Client: The target, Replication factor A protein 3 from Russulaceae, ends in a phenylalanine that lies within the binding site. We start from a 94-residue helical minibinder.

Target: MSNEPVSPRVNAARLKDFIGASHPVRFTGKVLSFSNDETYVLMEASDGGKVKVLLPPPPQPHDVTATFVEVVGTVVDASTIKLLTCIDMGSKLDLAMVNQVIELTFDPEFKGRIF

Starting binder: RRERRARRARSERSEESFERFVRLFREIDRLMEKNAGDYPSQLILLEALMSFIMKYIDNYAGDPEVIERIIELAEEYSDLFDASFLEDIRRERQ

Structure prediction before any mutation:
């Protein structure tokens, strides 16, 4: 039995529910653009919402190098996540499918133990 | 007679829940086929499926017949799951 909670996958609409949470979230989306000073990257969530992902301050490297990524991070506010880890999700991820899965995991009928 | 009605009602509720679980399993399988060859999609779908299996096991922890049916379904798709997950599922028989 796994007692350690896995970070939930979220879309933009659900970020507000995790402000102040003691655990990170998994945010899957498409990289849109980097800020000029590379302090953040703007991403499109699986539900189409725009989310700012705060990067570690230079000279720390960041791993945001793919078209689609999964960000493990802490929710700062309703549209901002602070990056902890970035996972390469390739160049052809179907965000609509990802959003279906995310919404299923938040359906009360299926909410519970998450892997 | 009341006992029979209550037992039948509980059995019907358990059967409805299992049927919903099977439909979900099939939907995830269809999405996996639709996204064949895309490993990130396969991982997301597999993790969702594992979560749903464990949710249903948790909901039916006191019903060995339902637990066995869930384990049997997961074993039909055992090539999707790693050995440690299958061991965790099998442990729920107890």
């Amino acid at each position: 039995m796994s007692n350690e909670p896995v970070s939930p996958r979220v879309n933009a609409a659900r970020l507000k529910d995790f402000i102040g949470a003691s655990h990170p979230v998994r945010f899957t989306g498409k990289v849109l653009s980097f800020s000029n000073d590379e302090t953040y990257v703007l991403m499109e969530a699986s539900d189409g919402g725009k989310v700012k992902v705060l990067l570690p301050p230079p000279p720390q490297p960041h791993d945001v190098t793919a078209t689609f990524v999964e960000v493990v991070g802490t929710v700062v506010d309703a549209s901002t996540i602070k990056l902890l880890t970035c996972i390469d999700m390739g160049s052809k991820l179907d965000l609509a499918m990802v959003n279906q899965v995310i919404e299923l995991t938040f359906d009360p009928e299926f909410k519970g133990r998450i892997f | 007679r009341r006992e029979r009605r209550a037992r039948r009602a509980r059995s019907e509720r358990s059967e409805e829940s299992f049927e919903r679980f099977v439909r979900l399993f099939r939907e995830i399988d269809r999405l996996m086929e639709k996204n064949a060859g895309d490993y990130p999609s396969q991982l997301i779908l597999l993790e969702a499926l594992m979560s749903f299996i464990m949710k249903y096991i948790d909901n039916y922890a006191g019903d060995p017949e339902v637990i066995e049916r869930i384990i049997e379904l997961a074993e039909e798709y055992s090539d999707l799951f790693d050995a440690s997950f299958l061991e965790d599922i099998r442990r729920e028989r107890q």

Consultant: That residue, Phe115, belongs to a site combining a largely hydrophobic helical face, from Met97 to Thr105, with loops and the charged side chains of Arg9 and Arg26. All structures and outcomes here are computed, with no affinity measurements behind them.

Client: The first step changes the binder by Arg20His + Ile44Phe + Leu45Glu + Tyr56Thr. What happens?

Consultant: It is predicted to be very harmful, and no reliable binding arrangement emerges. Originally Arg20 rests against the target's Glu109, Ile44 against its Arg9, Met89 and Leu93, and Leu45 against its Met97. Burying a charge at 45 could be costly, but no change is tested alone.

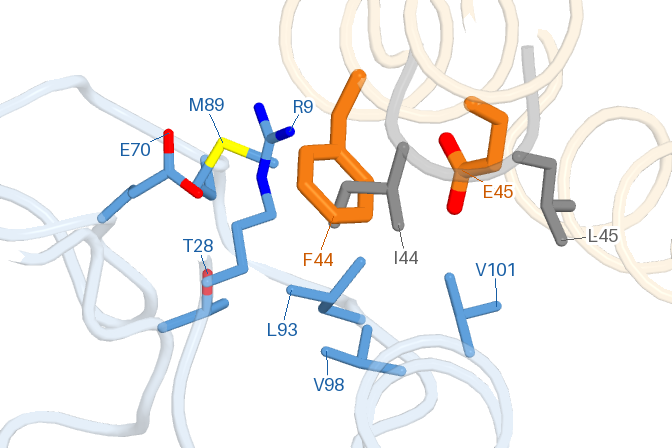
Ile44Phe and Leu45Glu near the target's Arg9, Met89, Leu93 and Val101, with old side chains gray, new ones orange and target residues blue. Here and below, any dashes link polar atoms that lie close in one sampled model; some don't hold up in repeat predictions, and the text doesn't count them.

Client: What about Leu24Phe + Phe52Tyr + Tyr56Phe + Asp58Tyr?

Consultant: Predicted affinity is far lower, again without a dependable pose. In the starting design, Leu24 meets the target's Leu104 and Phe110, and Phe52 its Leu104 and Thr105; the other two positions have no lasting contact. Extra bulk may crowd this patch, though the culprit is uncertain.

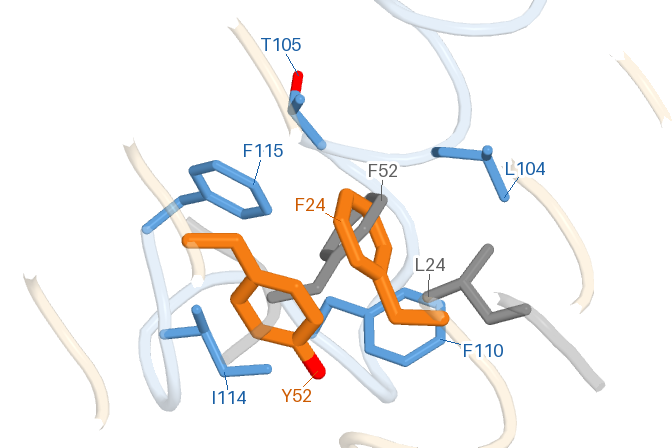
Phe52Tyr and Leu24Phe beside the target's Leu104, Thr105, Phe110 and Phe115.

Client: And Asp29Ala, in the first helix?

Consultant: The modelled interface improves greatly, and this becomes the working design. Neither side chain touches the target consistently, so contacts do not explain it. Alanine favors helices more than aspartate does, and may steady the binder's fold.

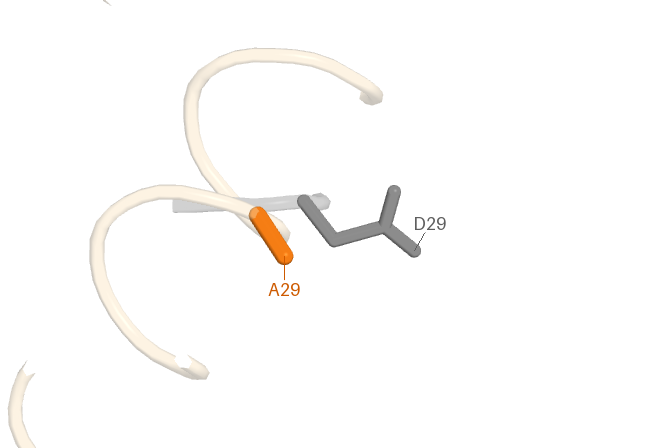
Asp29Ala, with no target residue near enough to be drawn.

Client: From there, how does Asn35Met + Ile44Glu + Leu45Ile + Phe52Met fare?

Consultant: We expect a much weaker binder, with no trustworthy placement. Asn35 only grazes the target's Asp94 and Met97, but the others all provide packing, with Phe52 now also reaching the target's Phe115. Glutamate seems ill suited to the partly oily surroundings of 44, although any of the changes could contribute.

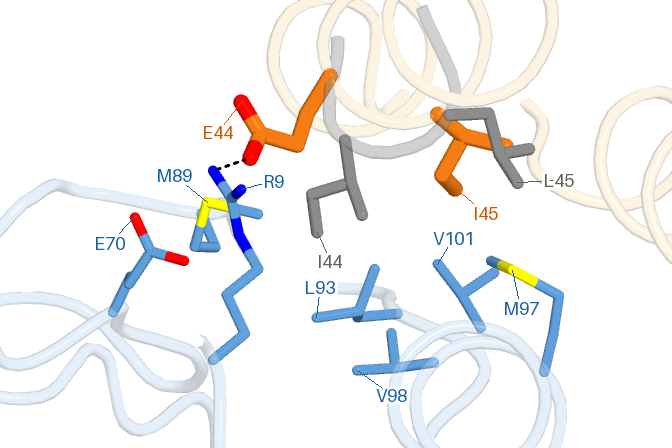
Ile44Glu and Leu45Ile among the target's Arg9, Glu70, Met89, Leu93 and Met97.

Client: What does Ser41Ile do in the second helix?

Consultant: The modelled interface deteriorates sharply. Serine lightly brushes the target's Leu93, Asp94 and Met97, whereas isoleucine presses on Leu93 and Met97. Meanwhile the binder's Ile44 loses Leu93, Phe52 loses Leu104, and Arg20 loses its salt bridge to Glu109. The larger residue probably wedges its neighbors out of place.

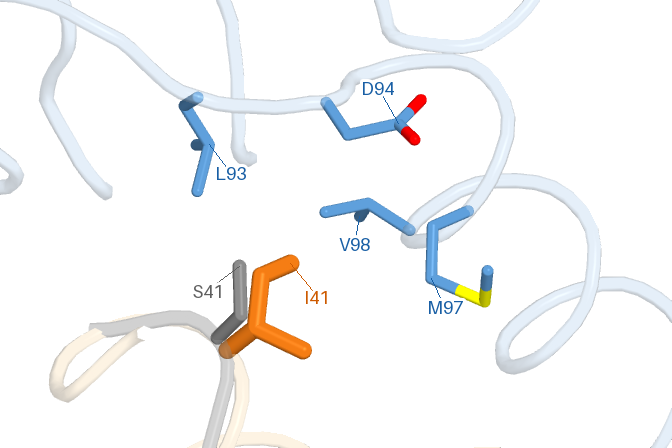
Ser41Ile next to the target's Leu93, Asp94, Met97 and Val98.

Client: Next is Glu19Arg + Asp38Asn + Pro40Lys + Lys55Ala.

Consultant: The set is predicted to be harmless but no real gain, so it is not kept. Asn38 and Lys40 add hydrogen bonds to the target's backbone at Lys92 and Asp88, and Ala55 still touches its Phe115. Position 19 stays clear. Arg20 trades its salt bridge and packing with the target's Glu109 for a backbone hydrogen bond, so gains and losses may cancel.

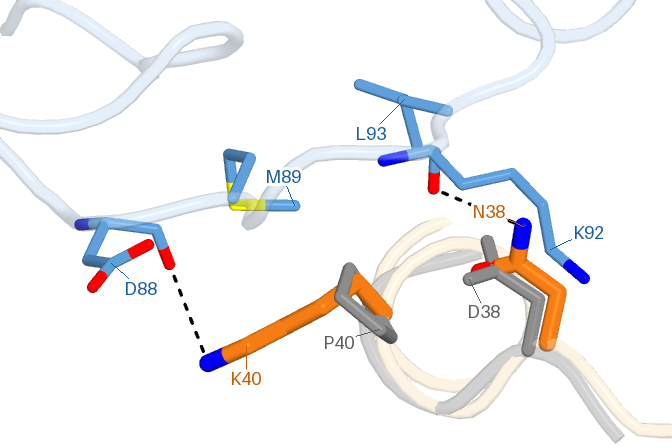
Pro40Lys and Asp38Asn by the target's Asp88, Met89, Lys92 and Leu93.

Client: How about Leu31Phe?

Consultant: Predicted affinity is much lower. Leucine lies against the target's Met97 and Gln100; phenylalanine retains only Met97, and the binder adopts a different pose. The ring apparently does not fit where leucine does.

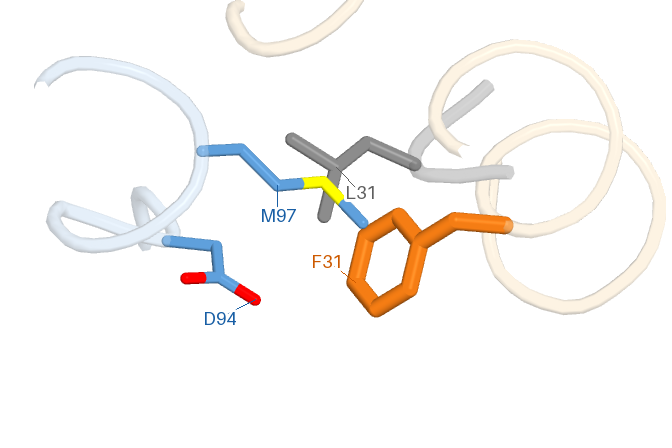
Leu31Phe near the target's Asp94 and Met97, with the old binder laid onto the new pose.

Client: And Arg20Phe + Arg30Glu?

Consultant: That pair is predicted to be harmful. Phe20 covers the same target residues as arginine, Glu109, Phe110, Arg113 and Ile114, and removes a positive charge near Arg113, but it cannot form a salt bridge with Glu109. Position 30 loses a faint contact with the target's Gln100. The missing bridge is a plausible cause, though not isolated.

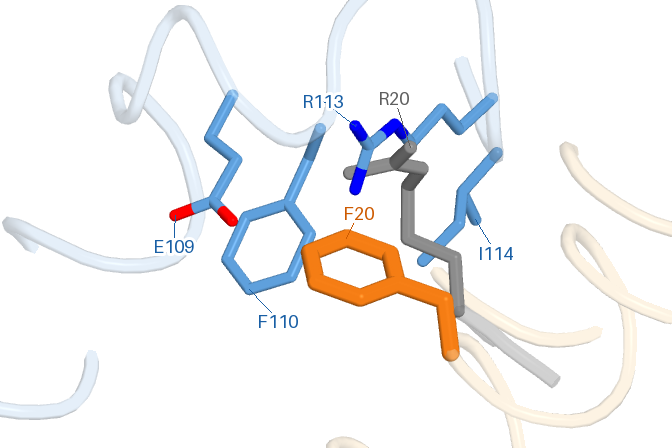
Arg20Phe against the target's Glu109, Phe110, Arg113 and Ile114.

Client: What comes of Ile44Ser by itself?

Consultant: A far weaker binder is expected. Isoleucine sits snugly against the target's Arg9, Met89 and Leu93, while serine only skims Met89, Leu93 and Val98. The binder's Glu47 also loses its salt bridge to the target's Arg26 and lies near the like-charged Glu70. This hollow seems to need a hydrophobic filling of about isoleucine's size.

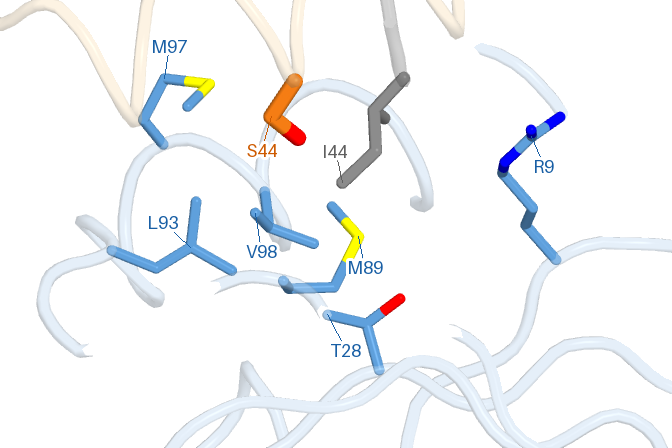
Ile44Ser facing the target's Arg9, Met89, Leu93 and Val98.

Client: What about Phe52Leu?

Consultant: The modelled interface deteriorates. Phenylalanine spans the target's Leu104, Thr105 and Phe115, whereas leucine touches Phe110 instead, and the binder's Lys55 also swaps Phe115 for Phe110. Hydrophobicity alone seems insufficient; the ring's shape probably matters.

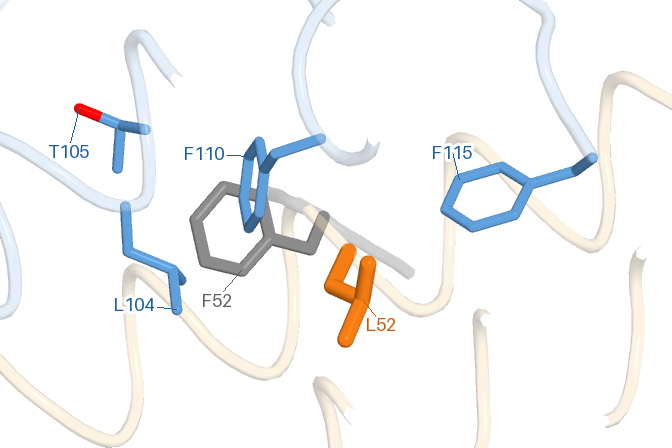
Phe52Leu among the target's Leu104, Thr105, Phe110 and Phe115.

Client: Then Arg23Lys + Leu24Tyr?

Consultant: Predicted affinity is lower. Lys23 fails to keep arginine's salt bridge to the target's Glu109, and Arg20 loses its bridge too. Tyr24 holds the target's Leu104 and hydrogen-bonds to its Asp107 and Glu109, but gives up Phe110. The new bonds apparently do not repay the losses, which cannot be assigned to one change.

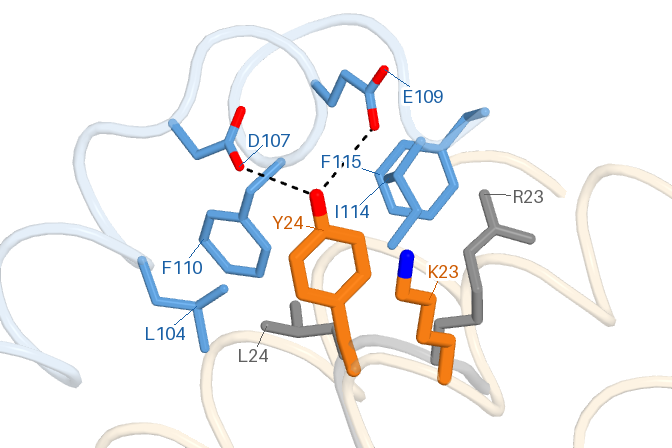
Leu24Tyr and Arg23Lys near the target's Leu104, Asp107, Glu109 and Phe110.

Client: How does Phe52Thr compare with the working design?

Consultant: It is predicted to be severely harmful. Threonine loses the target's Leu104 and Thr105 and hardly reaches its Phe115, while new contacts elsewhere fail to compensate. Being smaller and more polar than leucine, it probably leaves this patch even less well covered.

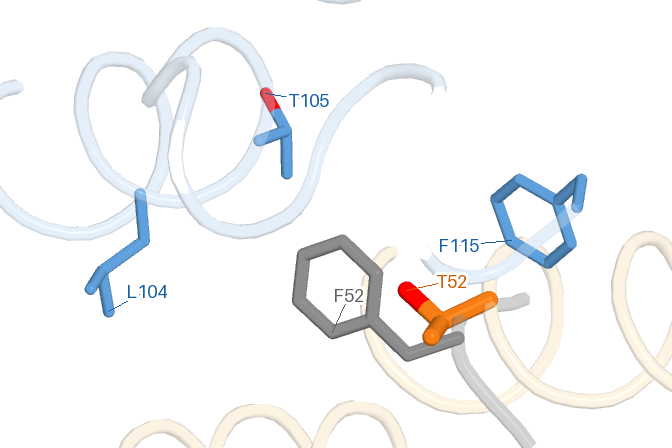
Phe52Thr opposite the target's Leu104, Thr105 and Phe115.

Client: And Leu24Glu + Leu31Tyr?

Consultant: This is expected to be a much weaker binder. Glu24 keeps the target's Leu104 and hydrogen-bonds to its Gln100, but loses Phe110. Tyr31 lies on the target's Asp94 and Met97, leaving Gln100, and the pose shifts. The result at 31 echoes phenylalanine's, though a charge at 24 may share the blame.

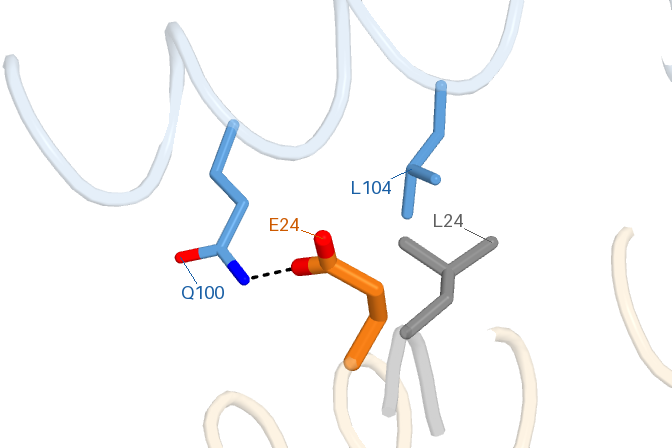
Leu24Glu by the target's Gln100 and Leu104, with the old binder laid onto the new pose.

Client: What happens with Asp38Asn + Ser51Glu?

Consultant: Predicted affinity is higher, and both changes enter the working design. Where aspartate made only glancing contact, Asn38 hydrogen-bonds to the backbone of the target's Lys92; unlike aspartate, its amide can donate such a bond. Position 51, previously out of contact, now touches the target's Val6 and takes over the Arg26 salt bridge from Glu47. The binder's Ser41 also gains a hydrogen bond to the backbone of the target's Asp94. Asn38 appeared in the earlier neutral set, so its own share is unclear.

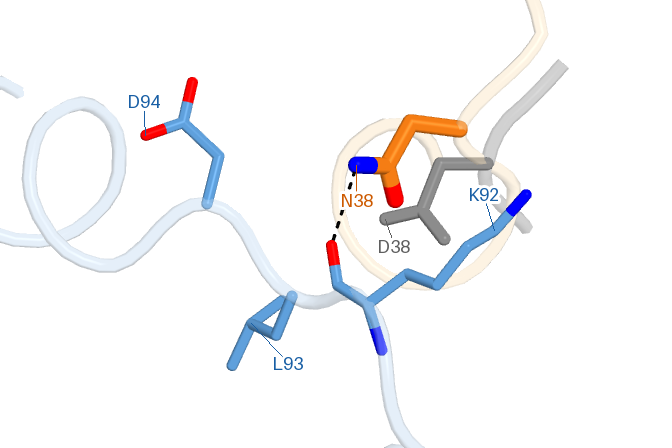
Asp38Asn beside the target's Lys92, Leu93 and Asp94.

Client: What does Pro40Lys do alone on this design?

Consultant: The modelled interface deteriorates badly. Lysine keeps proline's contact with the target's Met89 and bonds to the backbone of its Asp88, but the binder's Asn35 and Ser41 lose their hold on the target's Asp94. Proline may help set the start of the second helix. Since lysine was tolerated in the earlier combination, its effect seems to depend on context.

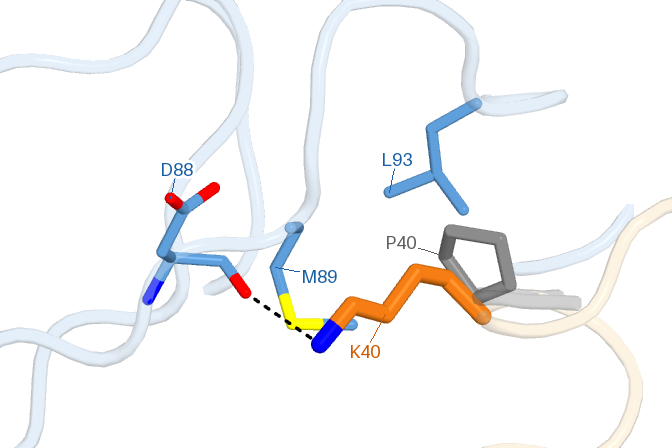
Pro40Lys near the target's Asp88, Met89 and Leu93.

Client: And Leu24Ile?

Consultant: It is predicted to be harmful. Isoleucine keeps the target's Leu104 and Phe110 but exchanges its Ile114 for Asp107. The pose shifts, and the binder's Arg20 turns toward Asp107, losing its bond to the Glu109 backbone. The two side chains are the same size, so branching close to the backbone is the likely difficulty.

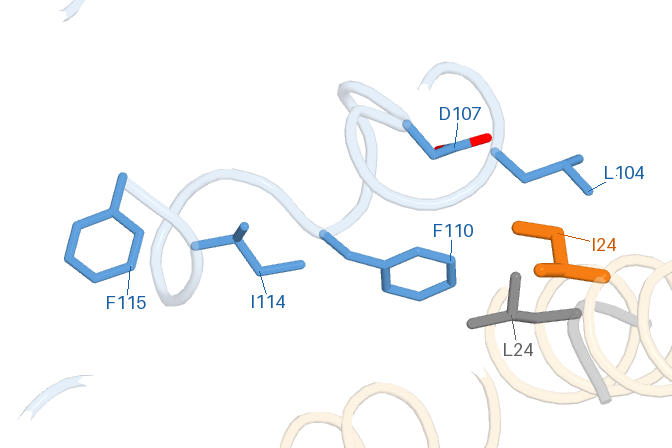
Leu24Ile amid the target's Leu104, Asp107, Phe110 and Ile114.

Client: What about Arg4Ser + Arg7Glu + Ser17Asn + Asn59Arg?

Consultant: The set is predicted to be helpful and is carried forward. Asn17 turns serine's slight touch into a hydrogen bond to the backbone of the target's Arg113, plus packing on its Ile114. Arg59 replaces a bond to the Ile114 backbone with bonds to those of Gly112 and Arg113, and lies along Arg113 and Ile114. Positions 4 and 7 stay out of contact. A firmer grip on the target's tail is the likely reason, though no single change can be credited.

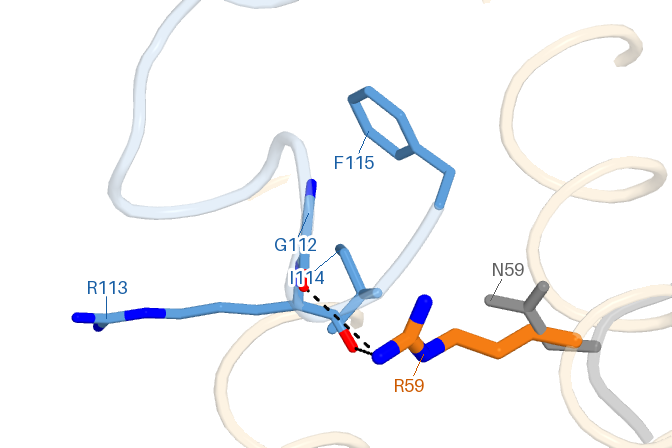
Asn59Arg alongside the target's Gly112, Arg113, Ile114 and Phe115.

Client: Which design comes out best overall?

Consultant: That last one, combining Arg4Ser + Arg7Glu + Ser17Asn + Asp29Ala + Asp38Asn + Ser51Glu + Asn59Arg. Its interface is modelled with confidence, and its predicted affinity is far higher than at the start.

Final binder: RRESRAERARSERSEENFERFVRLFREIARLMEKNAGNYPSQLILLEALMEFIMKYIDRYAGDPEVIERIIELAEEYSDLFDASFLEDIRRERQ

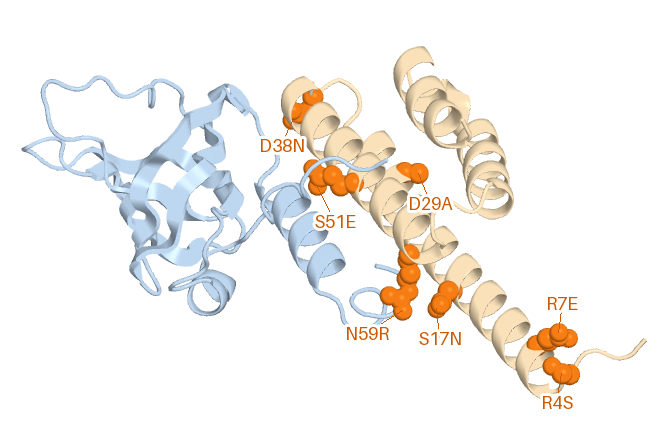
The whole final complex, with the target pale blue, the binder pale orange and the side chains that differ from the start as orange spheres.

Client: So what does this target want from a binder?

Consultant: The predictions favor a closely fitted hydrophobic core: the binder's Leu24 on the target's Leu104 and Phe110, Leu31 and Leu45 on Met97, Ile44 among Arg9, Met89, Leu93 and Val98, and Phe52 against Thr105 and Phe115. Leu45 is the least certain, as it is never varied alone.

Around that core, they favor complementary charges, with the binder's Arg20 and Arg23 at the target's Glu109, and Glu47 and Glu51 toward its Arg9 and Arg26. They also favor hydrogen-bond donors for the target's loop backbone: Asn38 at Lys92, and Asn17 and Arg59 at the tail. The binder does best in the models with a small Ser41, Pro40 retained, and Ala29 away from the interface.

They disfavor aromatic rings at 31, added bulk at 41, and smaller or polar replacements at 44 and 52, and even isoleucine falls short of leucine at 24. Above all, they disfavor gaining a local contact at the price of displacing those around it.